# Antibody variants against 2-iminobutanoate/2-iminopropanoate deaminase

The binder covers a surface of 2-iminobutanoate/2-iminopropanoate deaminase built from the exposed face of a helix, the loop that follows it, and a neighbouring loop near the N-terminus. Acidic, aromatic and small side chains lie close together here. The binder is an antibody Fv, made of a heavy-chain and a light-chain variable domain.

Target sequence: MSNTVVRRIIQSSFAPAAIGPYSQAVLVDKTLYISGQLGLDTQTGSLVPGGVEAEAKKALDNMGHILEAAGISYKNVVKTTVLLADIGDFGKVNEIYRQYFTENFPARAAYQVAALPRAGRVEIEAVAVVGTIEEQ

Starting antibody: VH: QVQLVQSGAEVKKPGASVKVSCKASGYTSSFGTINWVRQAPGQGLEWMGWIYMKSGSTNYAQKVQGRVTMTADTSTSTAYMDLRSLRSDDTAVYYCARYGSEILPEGMYVWGQGTTVTVSS VL: DIVMTQTPLSLSVTPGQPASISCKSSQSLVQSDGVIFLYWYLQKPGQPPQLLIYKVSNRASGVPDRFSGSGSGTDFTLKISRVEAEDVGIYYCMQHDKGSETFGQGTKVEIK

Modelled complex:
Amino acid sequence: MSNTVVRRIIQSSFAPAAIGPYSQAVLVDKTLYISGQLGLDTQTGSLVPGGVEAEAKKALDNMGHILEAAGISYKNVVKTTVLLADIGDFGKVNEIYRQYFTENFPARAAYQVAALPRAGRVEIEAVAVVGTIEEQ
Amino acid sequence: QVQLVQSGAEVKKPGASVKVSCKASGYTSSFGTINWVRQAPGQGLEWMGWIYMKSGSTNYAQKVQGRVTMTADTSTSTAYMDLRSLRSDDTAVYYCARYGSEILPEGMYVWGQGTTVTVSS
Amino acid sequence: DIVMTQTPLSLSVTPGQPASISCKSSQSLVQSDGVIFLYWYLQKPGQPPQLLIYKVSNRASGVPDRFSGSGSGTDFTLKISRVEAEDVGIYYCMQHDKGSETFGQGTKVEIK
């Protein structure tokens, strides 16, 4: 058996395209690494209006398009990292987040950063597993 | 296997509205993106917009912006397309379609059977 | 909006002969990462469209290898190496850019 590891680039045309030296997502074996998603409108490339709640919703929609491109759903997400411009927004973001992650929640880190790209209010990255997950 | 089953044919008068349903079944059906495409008699395909089933987020084609509302009911895995202020040139077959994944072919791989909407006085 | 222009709009082909359909976009479809979201669909008489080719050159499941797609930038081609009776229908190219989609006008393929 060779010691070769296959890496696949996962892309969705429904999510904002990569505009720098990164991929929307990278699949290695069964592990999908999803780049941090901002609340960007795919058509305009700009942050959606409506503040952190609207940005969180759009970021998770963008993540969902990428999950769909890999043939999986939010149920396959095992780890998230929630980056906040202001930790005081965590309650608002959490209310949006629980609409997408409704059971068997991913492991999570959440924290405030000095700044986010595009002056965003929230960015959410994830790690997911491709395949059927049996819950114990 | 994802399948899309649409509501039946409709006959409407100008100025009325029509709501076409598209029920999805199969793996990941409640989390997919449903596209709506129409085809006037003897004409080509025209994209109308899409809806992301999970959140109800939409993107509409410019030609129908302001007259169309796409909605989703995740509990029934059903997408709806509501077209208002109907005109005779809205007479068409309306299709719903879903993109495939990296495991399935990308592009609109799954299509509903189509719903004929006739607008006449 | 990106305009997709197909040529020819109609083909009449002797069975077993090749066919070629051109699709030109009004602007480059090449994304910043080099990906091109360009698709080909076949609509057989009385049926919904079906996907033939995705991302320029990849055949959808169950599509015979006599179908091939190629191109880049603004110029794309669908080729059928040997046309068969079941290939009759209307062929559409489609692009997807920034969440918006555009079909070509269609190319009707008939058997002589």

All structures and binding outcomes here are predictions, with no experimental measurements behind them. Residues are numbered sequentially along each chain, not by an antibody numbering scheme. Each mutant is compared with the parent sequence, meaning the best design up to that point.

## Heavy-chain Y52E

Heavy-chain Y52, in CDR-H2, lies against D61, G64 and H65 of the target helix and hydrogen bonds to target Y74. Relative to the parent sequence, Y52E is predicted to be highly detrimental to binding.

The mutant cannot be placed reliably on the target, and it is set aside. Glutamate probably fails because it removes a broad packing surface and brings negative charge close to target D61.

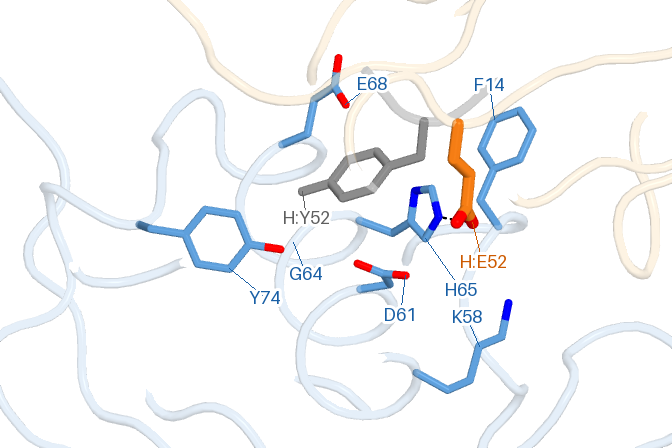
Heavy-chain Y52E is shown with the old side chain in gray, the new one in orange, and target residues including D61, G64, H65 and Y74 in blue. Only one of the repeated predictions is pictured each time, with dashes for its possible hydrogen bonds; a bond that most other predictions lack is treated as absent in the text.

## Light-chain E101D

Light-chain E101, in CDR-L3, only grazes target F14. For E101D, which keeps the charge on a shorter side chain, the model expects binding to fall.

The aspartate makes no lasting contact with the target. Elsewhere, heavy-chain S57 loses its hydrogen bond to target K57, heavy-chain S101 leaves target A69, and heavy-chain E102 loses its salt bridge to target R8. The glutamate may therefore help position the binding loops, and it is retained.

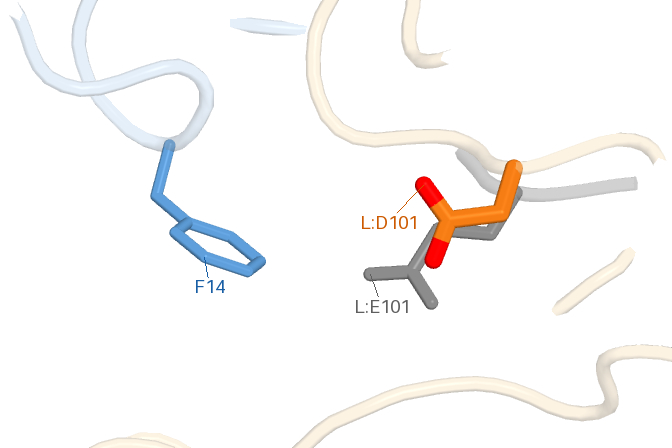
Light-chain E101D is shown beside target F14.

## Heavy-chain R98Y

Heavy-chain R98, at the base of CDR-H3, forms a salt bridge with target E68. If the binder takes on R98Y, its engagement with the target is expected to be severely impaired.

No dependable binding arrangement emerges. Tyrosine cannot supply a countercharge for target E68, and its rigid ring may fit poorly where the flexible arginine sits. The parent sequence stands.

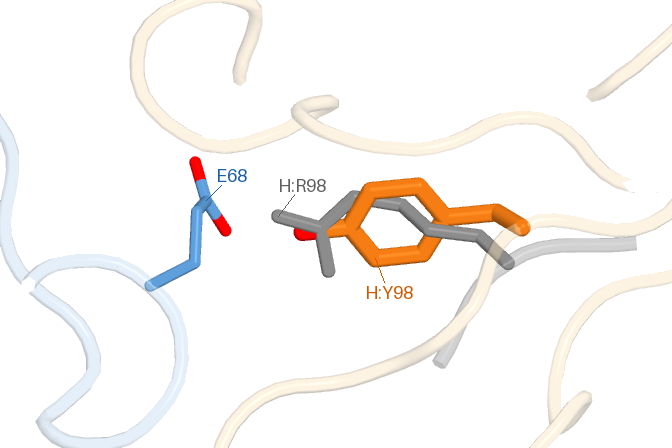
Heavy-chain R98Y is shown with target E68.

## Heavy-chain R98L

This replacement exchanges the same arginine, the partner of target E68, for an aliphatic residue. In the R98L mutant, the computed association with the target is far weaker than in the parent sequence.

Again the complex is too uncertain for its contacts to be read. Since leucine and tyrosine fare alike, the likelier cause is the loss of arginine's charge and reach, rather than the bulk of a ring. Arginine stays.

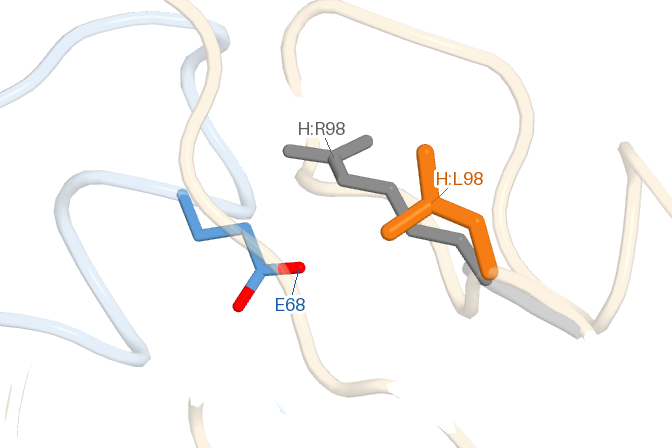
The heavy-chain R98L mutant is laid onto the pose of the parent sequence, with target E68 drawn.

## Heavy-chain Y52K

Here lysine replaces the tyrosine that covers target D61, G64 and H65 and bonds to target Y74. The Y52K mutant's predicted affinity is much lower than that of the parent sequence.

The model finds no convincing placement, and the replacement is dropped. A positive charge might seem a natural match for target D61, yet both signs of charge do badly here. This suggests that the helix face needs a flat, uncharged partner.

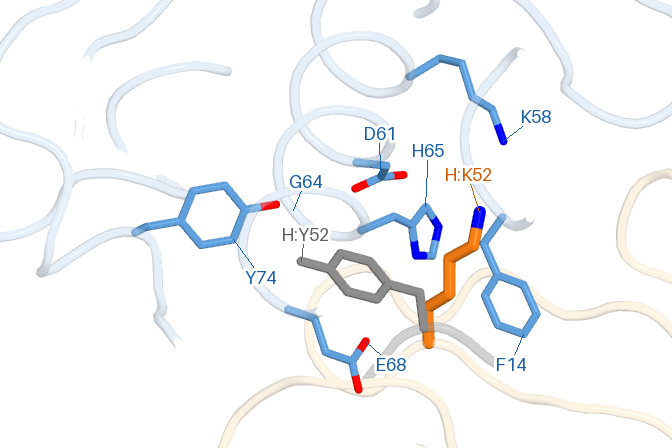
Heavy-chain Y52K is shown among target residues including D61, G64, H65 and Y74.

## Heavy-chain Y52F

Y52F removes only the hydroxyl from the tyrosine that rests on the target helix and hydrogen bonds to target Y74. Relative to the parent sequence, it is predicted to be highly beneficial for binding.

Phenylalanine keeps the packing against target D61, G64 and H65 without the hydrogen bond, and heavy-chain F31 now settles onto target G64 and E68. Heavy-chain T33 gives up its bond to target H65, and light-chain K98 leaves target Q43.

Taken together, the replacements at this position point to the ring as the useful part. Glycine leaves an open patch on a helix that an aromatic face can cover, and removing the hydroxyl may let the neighbouring rings seat more closely. Y52F enters the parent sequence.

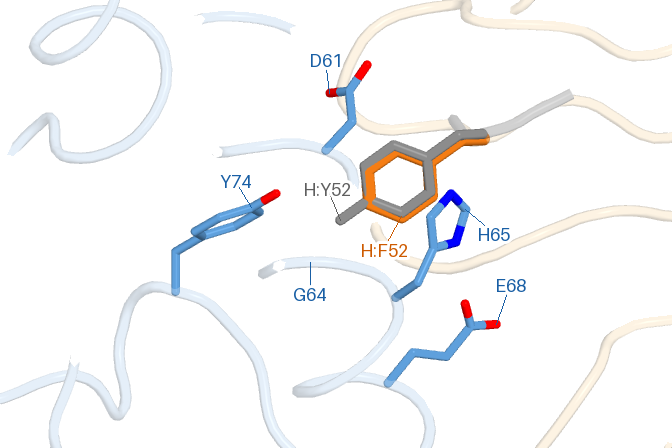
Heavy-chain Y52F is shown with target D61, G64, H65, E68 and Y74.

## Heavy-chain T28L

Heavy-chain T28, in CDR-H1, has no persistent contact with the target. For T28L, the model expects binding to rise.

Leucine reaches target I72 in the loop after the helix, and heavy-chain Y27 gains a hydrogen bond to the backbone of target G71. The longer nonpolar side chain probably adds hydrophobic packing and steadies this edge of the interface. T28L is carried forward with Y52F.

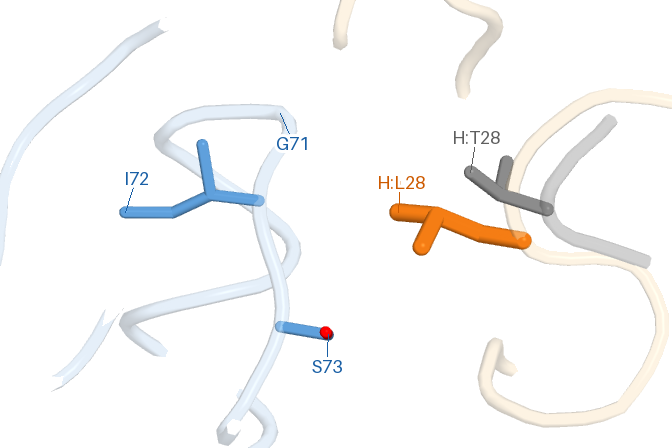
Heavy-chain T28L is shown with target G71, I72 and S73.

## Heavy-chain P105Q

Heavy-chain P105, in CDR-H3, rests against target A70 and G71. If the binder takes on P105Q, its engagement with the target is expected to be preserved.

Glutamine makes no stable contact, and light-chain F37 parts from target Q11. In exchange, heavy-chain I103 meets target A70, light-chain K55 hydrogen bonds to target Q11, and light-chain K98 touches target Q43. The gains and losses appear to cancel, and the parent sequence keeps proline.

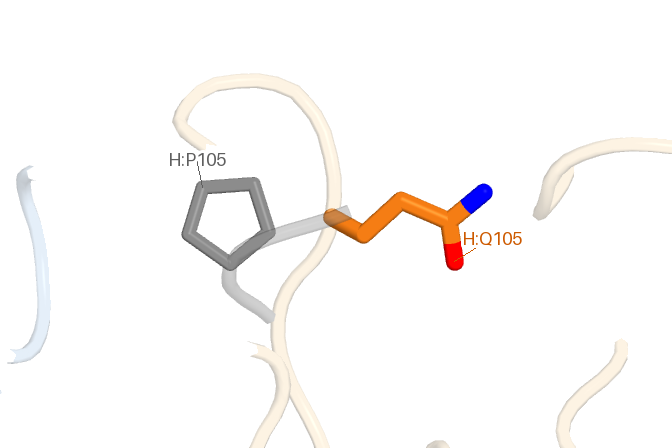
Heavy-chain P105Q is shown with the old binder laid onto the new pose and no target residue near enough to draw.

## Heavy-chain Y99H

Heavy-chain Y99, also in CDR-H3, lies against target F14 and E68. In the Y99H mutant, the modelled association is about as strong as in the parent sequence.

Histidine keeps the contact with target F14 but not that with E68. A smaller ring seems sufficient beside the target phenylalanine, but it offers no advantage and is not adopted.

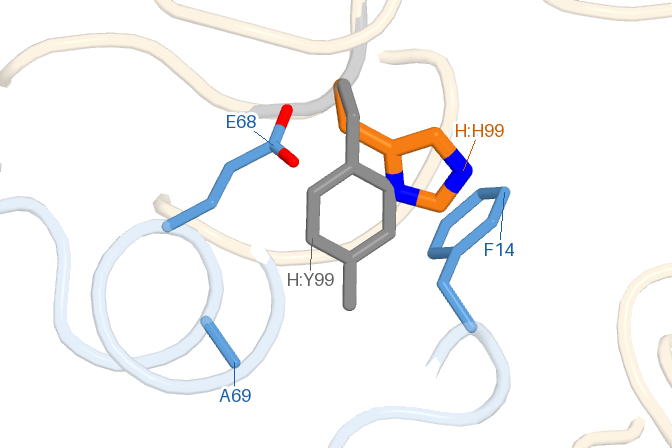
Heavy-chain Y99H is shown with target F14, E68 and A69.

## Heavy-chain G32Y

Heavy-chain G32, in CDR-H1, makes only glancing contact with target E68. The G32Y mutant's computed affinity is lower than that of the parent sequence.

Despite its size, tyrosine also just brushes target E68. Heavy-chain Y27 loses its bond to target G71, and heavy-chain P105 lifts away from target A70 and G71. Hydrogen bonds return between heavy-chain T33 and target H65, and between the backbones of heavy-chain E102 and target A69. The added bulk probably shifts the loops without providing useful packing of its own. Glycine stays.

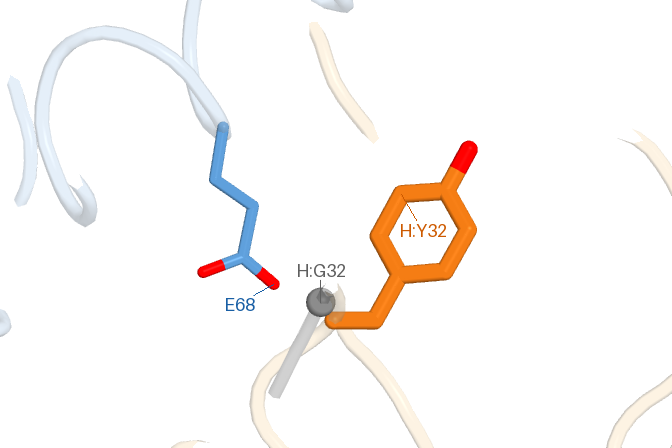
Heavy-chain G32Y is shown beside target E68.

## Heavy-chain T33I

Heavy-chain T33, in CDR-H1, touches target F14 and hydrogen bonds to target E68 through both its side chain and its backbone. Relative to the parent sequence, T33I is predicted to be neutral for binding.

Isoleucine keeps the backbone bond and lies against both target residues. The extra packing plausibly offsets the lost hydroxyl bond. The parent sequence is unchanged.

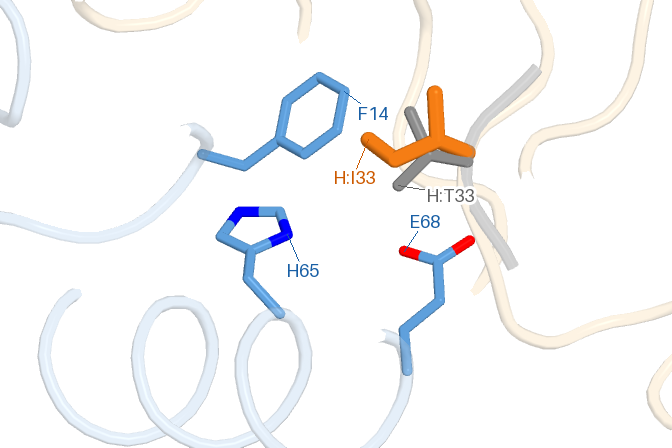
Heavy-chain T33I is shown with target F14, H65 and E68.

## Light-chain H96D

Light-chain H96, in CDR-L3, hydrogen bonds to target S13 and presses against target S13 and F14. For H96D, the model expects binding to rise.

Aspartate keeps the bond and packing with target S13 but no longer reaches F14. Light-chain K98 regains target Q43, while heavy-chain T33 leaves target F14 and heavy-chain S57 loses its bonds to target K57 and D61. A compact carboxylate may be a better acceptor for the serine, although the contacts alone do not explain the gain. H96D joins the parent sequence.

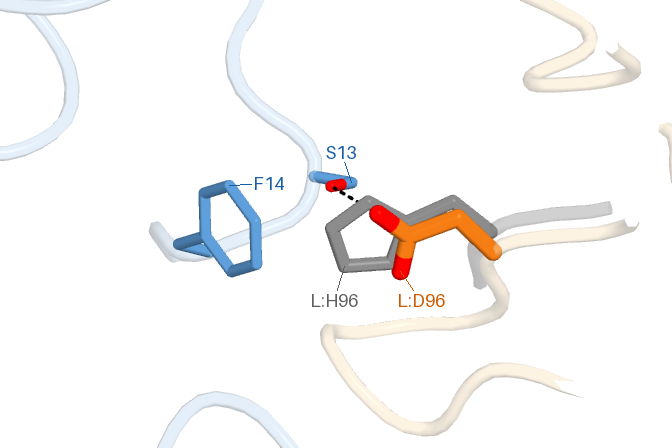
Light-chain H96D is shown with target S13 and F14.

## Light-chain G99K

Light-chain G99, in CDR-L3, forms a backbone-to-backbone hydrogen bond with target S13. If the binder takes on G99K, its engagement with the target is expected to be severely impaired.

The backbone bond disappears. Lysine lies against target Q43, which loses its contacts with light-chain K98 and S100. Heavy-chain S57 bonds to target D61 and heavy-chain P105 meets target A69, but these do not compensate. Glycine probably permits a close approach or backbone shape that lysine cannot match, and it is retained.

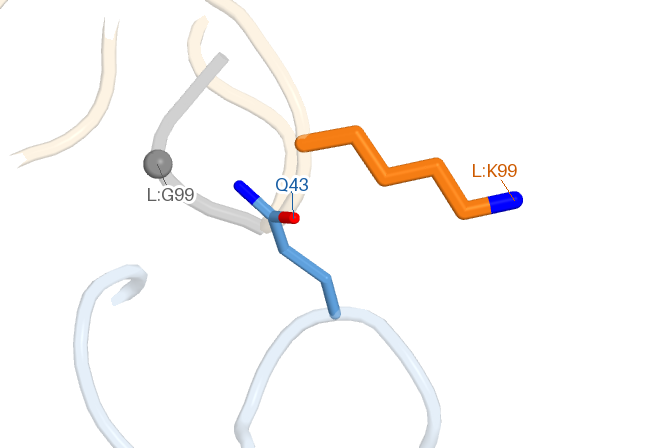
Light-chain G99K is shown near target Q43, with the old binder laid onto the new pose.

## Light-chain V35A

Light-chain V35, in CDR-L1, sits against target Q11. In the V35A mutant, the predicted association is about as strong as in the parent sequence.

Alanine still touches target Q11, and heavy-chain S57 regains a hydrogen bond to target D61. Valine's extra bulk seems to matter little, but with no benefit the replacement is left out.

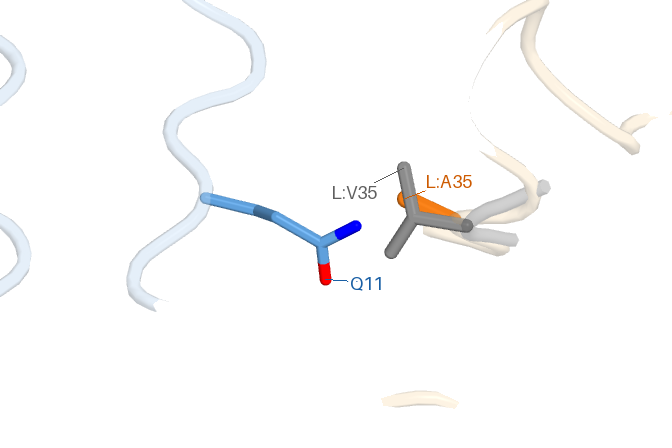
Light-chain V35A is shown with target Q11.

## Heavy-chain T28L and Y52F with light-chain H96D

The best design in the series combines these three replacements. Its predicted binding is far better than that of the starting antibody, and its interface is modelled with confidence.

Final antibody: VH: QVQLVQSGAEVKKPGASVKVSCKASGYLSSFGTINWVRQAPGQGLEWMGWIFMKSGSTNYAQKVQGRVTMTADTSTSTAYMDLRSLRSDDTAVYYCARYGSEILPEGMYVWGQGTTVTVSS VL: DIVMTQTPLSLSVTPGQPASISCKSSQSLVQSDGVIFLYWYLQKPGQPPQLLIYKVSNRASGVPDRFSGSGSGTDFTLKISRVEAEDVGIYYCMQDDKGSETFGQGTKVEIK

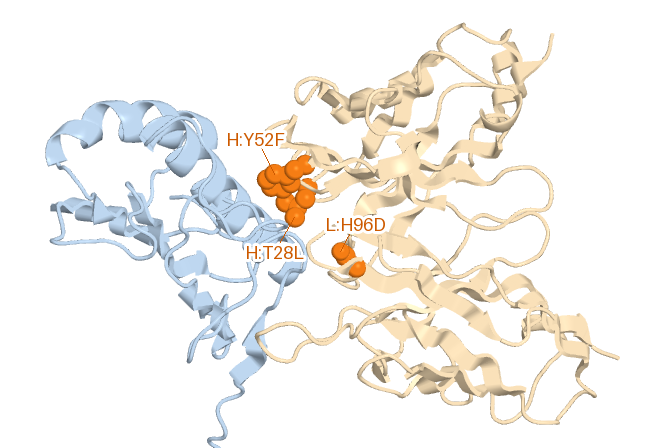
The whole final complex is shown with the target in pale blue, the binder in pale orange, and side chains that differ from the start as orange spheres.

## What the target asks of a binder

Along the target helix, the predictions favor aromatic cover. Heavy-chain F31, W50 and F52 lie over the stretch from target D61 to E68, with phenylalanine preferred to tyrosine at heavy-chain position 52. Leucine at heavy-chain position 28 extends this nonpolar surface to target I72, while the rings of heavy-chain W50 and Y99 meet target F14.

The helix's acidic residues take polar partners: heavy-chain S55 for target D61, and heavy-chain T33 for target E68. Arginine is favored at heavy-chain position 98, although its initial salt bridge is not among the final contacts, so it may also support the loop. At target S13, the predictions favor aspartate at light-chain position 96 and the backbone of light-chain G99.

Heavy-chain positions 33, 99 and 105 and light-chain position 35 each tolerate the replacement tried. The predictions argue against charge at heavy-chain position 52, hydrophobic substitutes for heavy-chain R98, shortening light-chain E101, and large side chains in place of heavy-chain G32 or light-chain G99.